User: The target is a bacterial head decoration protein: MENYNPDKLLAGDYPMVTDIVTILTGQNLVRGTLLGKVTATGKYIKCDSAAVDGSQSPQAILSEACDASAADKQAVVFLSGAFNQGAVTFGGADTAATHRSALRDLNIYLKSAV

The starting antibody Fv is: VH: EVQLQESGPSLVKPSQTLSLTCSVTGDSITSDDWSWIRKFPGNKLEYMGYISYYGDTGYHPSLKSRISITRDTSKNQYYLQLNSVTTEDTATYYCARGAFEYWGQGTSVTVSS VL: DIVLTQSPATLSVTPGDSVSLSCRASQSVSNKLHWYQQKSHESPRLLIKYASILESGIPSRFSGSGSGTDFTLSINSVETEDFGMYFCQQNKNALLTFGGGTKLEIK

Here is the predicted structure of the unmutated complex.
Amino acid sequence: MENYNPDKLLAGDYPMVTDIVTILTGQNLVRGTLLGKVTATGKYIKCDSAAVDGSQSPQAILSEACDASAADKQAVVFLSGAFNQGAVTFGGADTAATHRSALRDLNIYLKSAV
Amino acid sequence: EVQLQESGPSLVKPSQTLSLTCSVTGDSITSDDWSWIRKFPGNKLEYMGYISYYGDTGYHPSLKSRISITRDTSKNQYYLQLNSVTTEDTATYYCARGAFEYWGQGTSVTVSS
Amino acid sequence: DIVLTQSPATLSVTPGDSVSLSCRASQSVSNKLHWYQQKSHESPRLLIKYASILESGIPSRFSGSGSGTDFTLSINSVETEDFGMYFCQQNKNALLTFGGGTKLEIK
């Protein structure tokens, strides 16, 4: 996959902090997927507000596509920054509005235009 | 439309195991997370635990030593097993889908000798 | 555990009154606070999700506000069908918890 995309995920100059996390086996995720953390294992999956395992609360944004369908995978994530909300992938029926407040508390800022 | 229905015994003796079934129609249980909640006399609600869409479980710490939540995807059912019950486990038991928009009607369970 | 404390325990009102029910969390739940109504012999009914978003089919006289630790459910001009129990619930983490409830009863 090329690193350049007209619908760029990054939106502005807010400092980004990255980390490496474990993506749970069974996930097949694209760049810009909103992630939550499963409380029992500390592993990350697509954040869906309907979840009850802890991953319903967003924690990070996936920096590059990650195919963990066969096994756990390590992946680089953004812990902070400004992001084009149209380029963020939300789980279930979630939208930017679902998670905007919680993400601002984490210094993750969703922008409506780039 | 998603529907949930609890079934199981209404009377269980102390020290026995309470076993309940939640039958789900209108959606596959592999598409969401599923929970058990109970309401005690006096209207106190307690979250008991879940089984995730990928099959893992999580339990309330006070129940962890005696609770088990399982599922059978071919029957579209999930189950509560609560071991070594006492009179303090007397409650109405509910099954619910993840966002709790959908609840079963509840099943009343009395634990007494 | 995130403890949710609801007050008052009982609220006696006349139809037409406007009321506010309080829910306080022992630690921040950001906007992950939801409100349910439960009438006698019924299952809980979701009213408000994410502190302030009205669930589809719920009358507009219900509204929610707050974030972090302090949350309010407001009912503008209580109707006779509104009497019953009201619970707050948080899903910030995997150990979901409910408040102790507020009983809304006719004066």

Where do they meet?

Advisor: Mainly along the target loop from Ser49 to Ser57, with each chain numbered sequentially. The heavy chain gathers around target Val52 and Asp53, while the light chain hydrogen-bonds to Ser49, Gln56 and Ser57. All structures and binding effects here are computed, not measured.

User: What does light-chain Asn31→Thr + Ala94→Ile do?

Advisor: Asn31 grazes target Thr98 and Ser101, and Ala94 rests against Thr39 and Asp53. The mutant is expected to be a much weaker binder, so it is dropped. No reliable bound arrangement emerges. Isoleucine may crowd the site, but either replacement could be responsible.

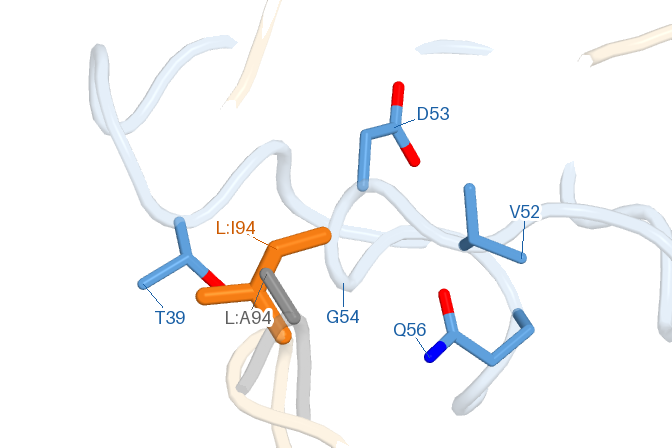
Light-chain Ala94→Ile overlaid on the parent pose, old side chain gray and new orange, with target Thr39, Val52, Asp53, Gly54 and Gln56 in blue. Throughout, dashed lines are the polar contacts of just the one model drawn; the text counts only contacts that most of the models share.

User: And heavy-chain Asp33→Glu?

Advisor: Asp33 touches target Val52 and hydrogen-bonds to its backbone, near the likewise negative Asp53. The replacement is predicted to weaken binding greatly. The complex becomes uncertain; the extra methylene probably pushes the carboxylate out of bonding position without relieving the repulsion.

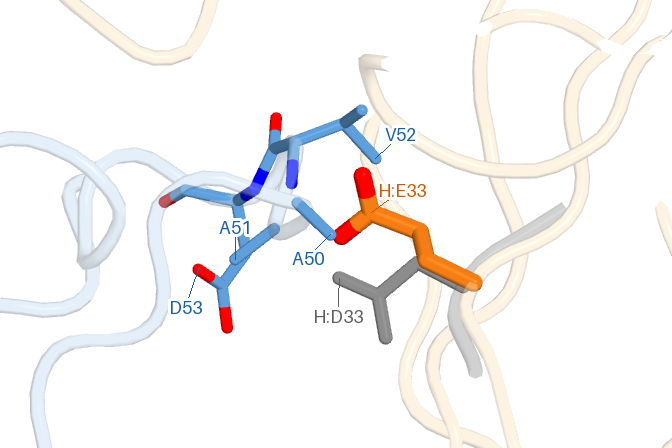
Heavy-chain Asp33→Glu overlaid on the parent pose, with target Ala50 through Asp53.

User: What about heavy-chain Tyr50→Val?

Advisor: This CDR-H2 ring lies against target Val52 and Asp53. The mutant is a poorer predicted binder. It cannot be placed with confidence, perhaps because valine is too short to cover that surface.

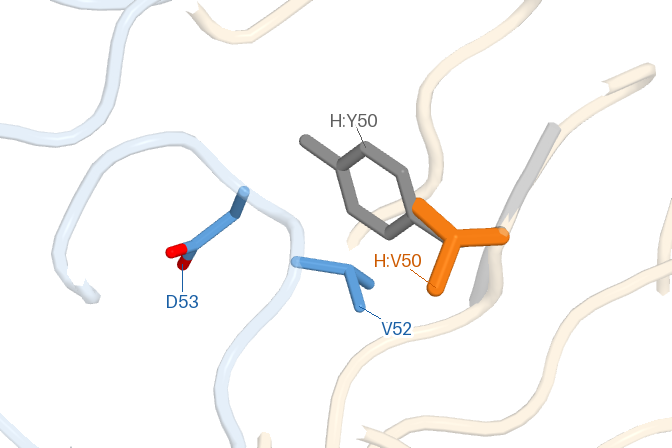
Heavy-chain Tyr50→Val overlaid on the parent pose, with target Val52 and Asp53.

User: How does heavy-chain Asp56→Leu + Glu101→Ala fare?

Advisor: Neither acid touches the target consistently. The modelled interface improves greatly, and this becomes the parent sequence. Leu56 brushes target Val38, Ala40 and Thr41, while Ala101 makes no lasting contact. Light-chain Asn91 takes over from light-chain Tyr50 in bonding to the target's Ser49 backbone. Shedding negative charge may suit a site containing Asp53, though the credit cannot be divided.

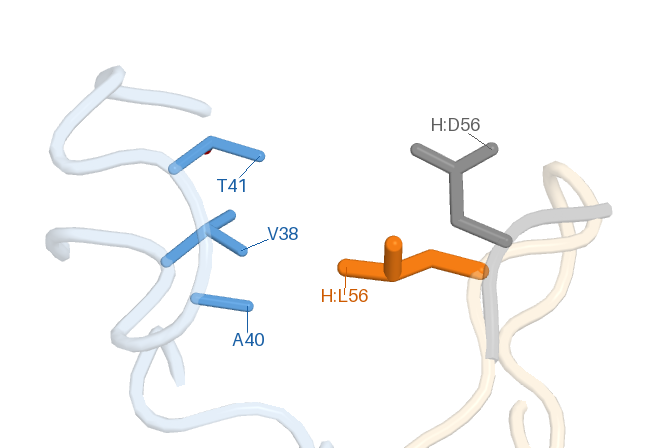
Heavy-chain Asp56→Leu with target Val38, Ala40 and Thr41.

User: And light-chain Val29→Ile?

Advisor: Val29, in CDR-L1, has no regular target contact. Predicted binding is about the same, so the parent sequence stays. Isoleucine makes none either, which probably explains the indifference.

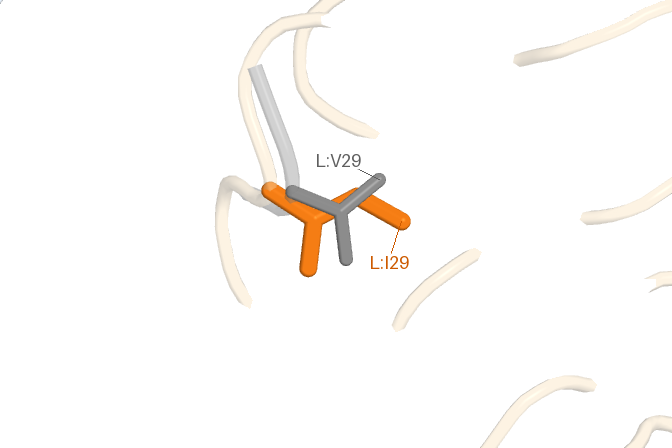
Light-chain Val29→Ile, with no target residue near enough to draw.

User: What happens with light-chain Lys32→Val + Ala94→His?

Advisor: Lys32 hydrogen-bonds to target His99 and the Gln56 backbone; Ala94 meets Thr39 and Asp53. The pair is expected to hurt badly. There is no dependable structure, but valine's side chain cannot make those bonds, and histidine, like isoleucine, may be too bulky at 94.

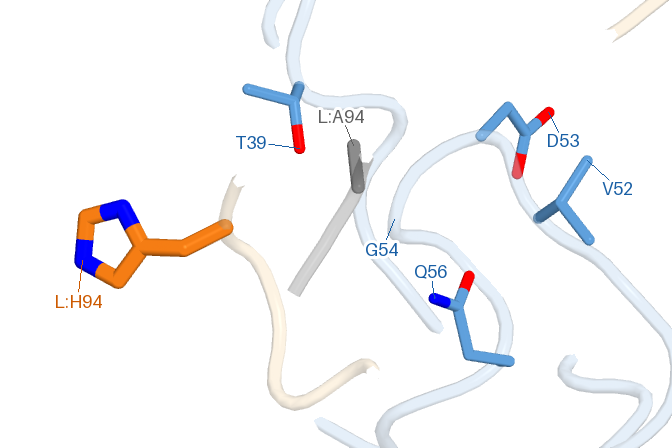
Light-chain Ala94→His overlaid on the parent pose, with target Thr39, Asp53 and Gln56.

User: And heavy-chain Tyr54→Thr + light-chain Leu95→Phe?

Advisor: Tyr54 leans on target Leu24 and hydrogen-bonds to Asp53, whereas Leu95 has no stable contact. The modelled interface deteriorates sharply. Neither new residue engages the target, although light-chain Tyr50 regains its bond to the Ser49 backbone. Losing tyrosine's ring and far-reaching hydroxyl is a plausible cause, but phenylalanine may contribute.

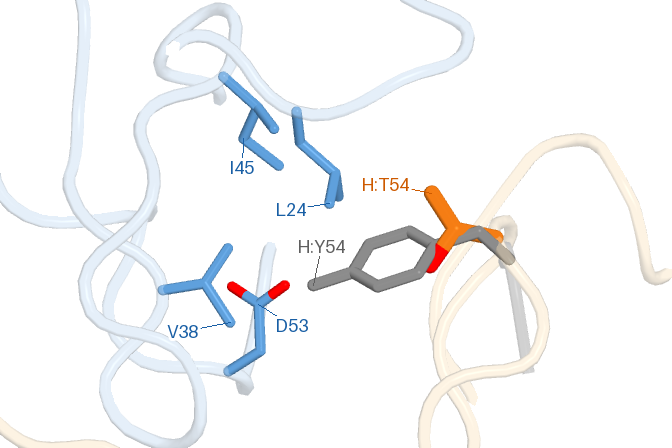
Heavy-chain Tyr54→Thr with target Leu24, Val38, Ile45 and Asp53.

User: What of heavy-chain Gly98→Asp + light-chain Tyr50→Phe?

Advisor: Gly98 skims target Ala50 and Val52, and Tyr50 both contacts and hydrogen-bonds to Ser49. This is a far poorer predicted binder. Its placement is unresolved. Aspartate may force a charge against nonpolar residues, and phenylalanine lacks the bonding hydroxyl.

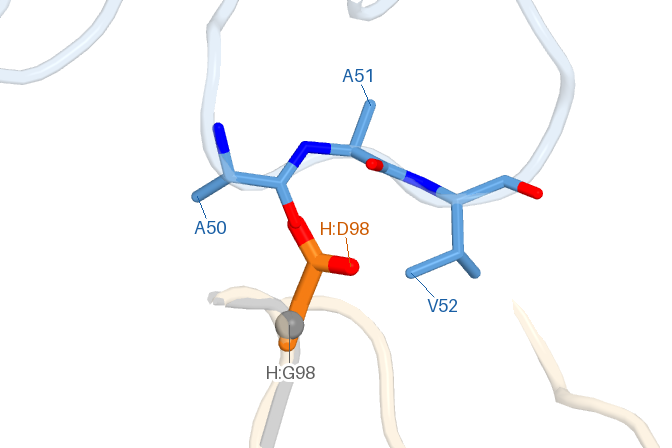
Heavy-chain Gly98→Asp overlaid on the parent pose, with target Ala50, Ala51 and Val52.

User: And heavy-chain Leu56→Asp + light-chain Lys32→Phe?

Advisor: Leu56 lightly touches target Val38, Ala40 and Thr41, while Lys32 bonds to Gln56 and His99. Together the replacements are predicted to weaken binding severely. No convincing complex forms, possibly because an acid returns just as a positive hydrogen-bond donor is lost.

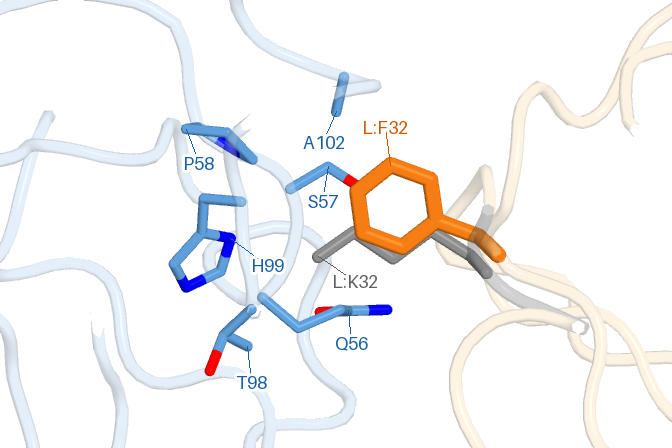
Light-chain Lys32→Phe overlaid on the parent pose, with target Gln56, Ser57 and His99.

User: What does heavy-chain Trp34→Arg + Phe100→Pro do?

Advisor: Trp34 has no persistent target contact, and Phe100 only just reaches target Val52. The pair is expected to help, and it joins the parent sequence. Neither new residue holds the target. Elsewhere, light-chain Lys32 settles against target Gln56 and light-chain Asn91 bonds to the Ala51 backbone. Packing is lost between heavy-chain Ala99 and target Ala50, and between light-chain Ser30 and target Ala102. The loops may shift, but these contacts give no clear explanation.

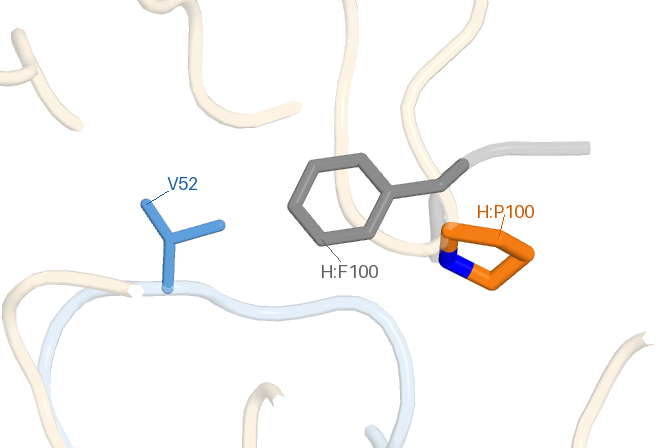
Heavy-chain Phe100→Pro with target Val52.

User: And light-chain Ile53→Thr?

Advisor: Ile53, in CDR-L2, does not steadily engage the target. Expected binding is essentially unchanged, and the replacement is not kept. Threonine also stays out of contact, so polarity here seems to matter little.

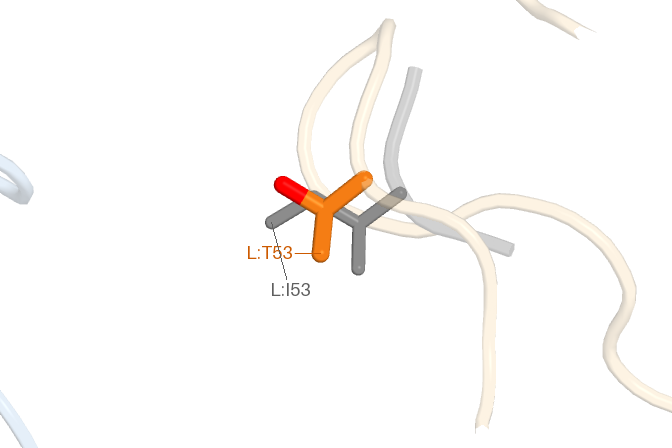
Light-chain Ile53→Thr, with no target residue within drawing range.

User: How about heavy-chain Tyr50→Asn + light-chain Asn91→Tyr?

Advisor: Tyr50 covers target Val52 and Asp53. Asn91 bonds to the target's Ser49 and Ala51 backbones and, through its own backbone, to Gln56. A much weaker binder is expected. The geometry is doubtful, but the mutant may lose a useful ring in one place and wedge one among hydrogen bonds in another.

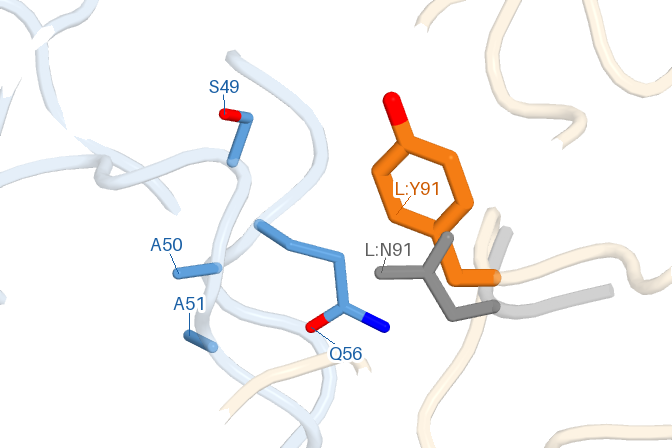
Light-chain Asn91→Tyr with target Ser49, Ala50, Ala51 and Gln56.

User: And heavy-chain Leu56→Asp + light-chain Lys32→Pro?

Advisor: Leu56 now sits against target Thr41, and Lys32 against Gln56 and Ser57. The modelled interface deteriorates greatly. No trustworthy arrangement remains. Proline lacks lysine's reach and could distort CDR-L1, though the restored acid may also be at fault.

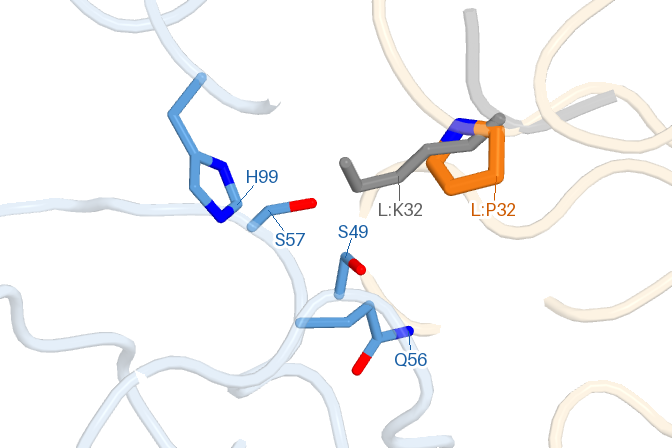
Light-chain Lys32→Pro overlaid on the parent pose, with target Ser49, Gln56, Ser57 and His99.

User: What about heavy-chain Tyr50→Trp + Ala99→Glu?

Advisor: Tyr50 still meets target Val52 and Asp53, and Ala99 shares a backbone-to-backbone hydrogen bond with target Ala50. These replacements are expected to hurt considerably. The new contacts are uncertain; tryptophan may be oversized, and glutamate brings negative charge toward an acidic loop.

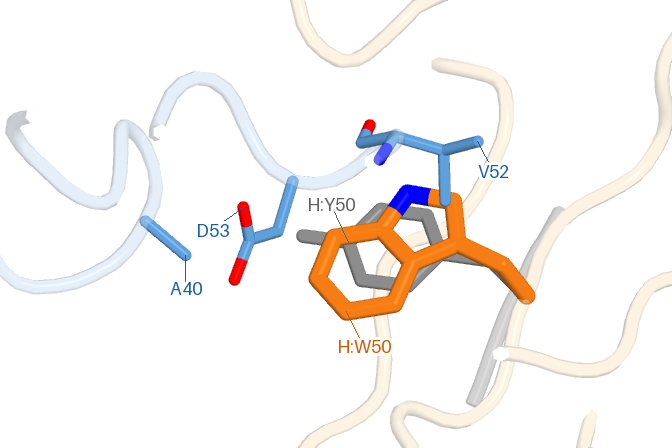
Heavy-chain Tyr50→Trp overlaid on the parent pose, with target Ala40, Val52 and Asp53.

User: And heavy-chain Asp32→His?

Advisor: Asp32, in CDR-H1, lacks a consistent target contact. The replacement is predicted to strengthen binding and enters the parent sequence. His32 grazes target Ala50, and light-chain Lys32 recovers its bond to the target's Gln56 backbone. With so little direct contact, removing the negative charge may be what counts.

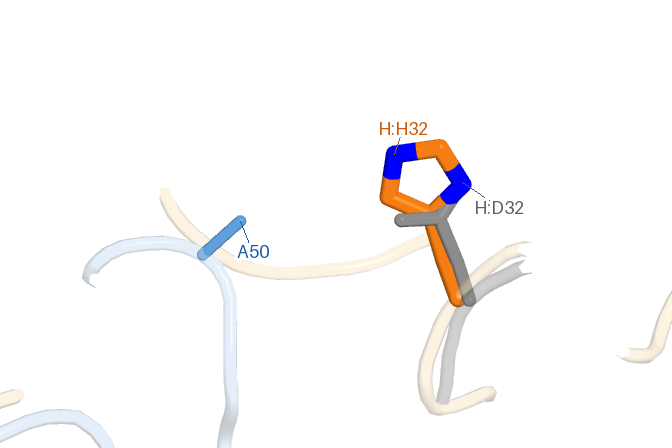
Heavy-chain Asp32→His with target Ala50.

User: How does heavy-chain Tyr50→Leu + light-chain Asn93→Asp fare?

Advisor: Tyr50 lies on target Val52 and Asp53, and the Asn93 backbone bonds to target Gln56. The mutant is a far poorer predicted binder and is set aside. Both new residues keep those contacts, which leaves the result unexplained. Added negative charge or a poorer fit by leucine are possibilities.

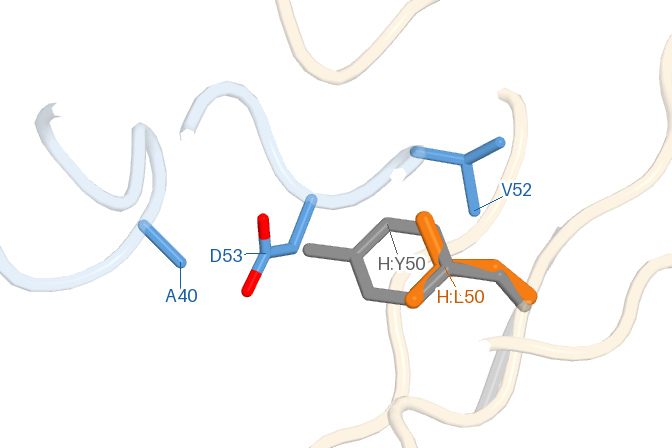
Heavy-chain Tyr50→Leu with target Ala40, Val52 and Asp53.

User: Which design comes out best, and what does this target want?

Advisor: Heavy-chain Asp32→His + Trp34→Arg + Asp56→Leu + Phe100→Pro + Glu101→Ala, with the light chain unchanged, gives a confidently modelled complex and is expected to be a much stronger binder than the start: VH: EVQLQESGPSLVKPSQTLSLTCSVTGDSITSHDRSWIRKFPGNKLEYMGYISYYGLTGYHPSLKSRISITRDTSKNQYYLQLNSVTTEDTATYYCARGAPAYWGQGTSVTVSS VL: DIVLTQSPATLSVTPGDSVSLSCRASQSVSNKLHWYQQKSHESPRLLIKYASILESGIPSRFSGSGSGTDFTLSINSVETEDFGMYFCQQNKNALLTFGGGTKLEIK

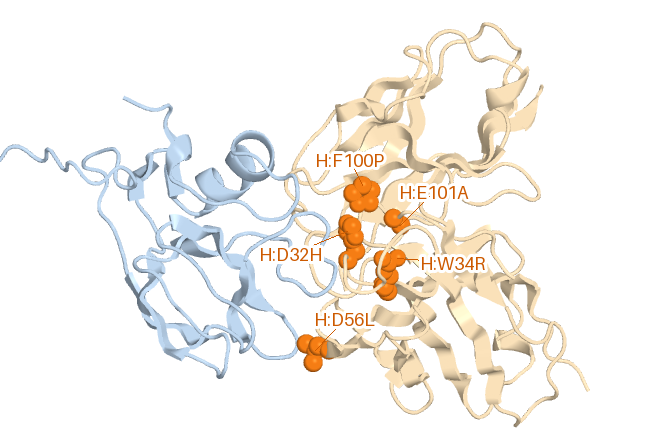
The whole final complex, target pale blue and binder pale orange, with changed side chains as orange spheres.

The predictions favor keeping the grip around target Val52 and Asp53: a short hydrogen-bonding aspartate at heavy-chain 33, tyrosines at heavy-chain 50 and 54, a small alanine at light-chain 94 and a nonpolar leucine at light-chain 96. Light-chain Lys32, Tyr50 and Asn91 supply polar side chains for target Ser49 and Gln56, while the light-chain backbone from 91 to 93 bonds to Gln56 and Ser57. At the edge, heavy-chain Tyr53 bonds to target Gln27, and heavy-chain Leu56 rests on target Thr41.

They also favor removing acids that make no contact. They disfavor new acids, bulk at light-chain 91 or 94, and replacing heavy-chain Tyr50 or light-chain Lys32. Among these preferences, only those at heavy-chain 32, 33 and 50 rest on single replacements; the others are inferred from paired replacements or modelled contacts.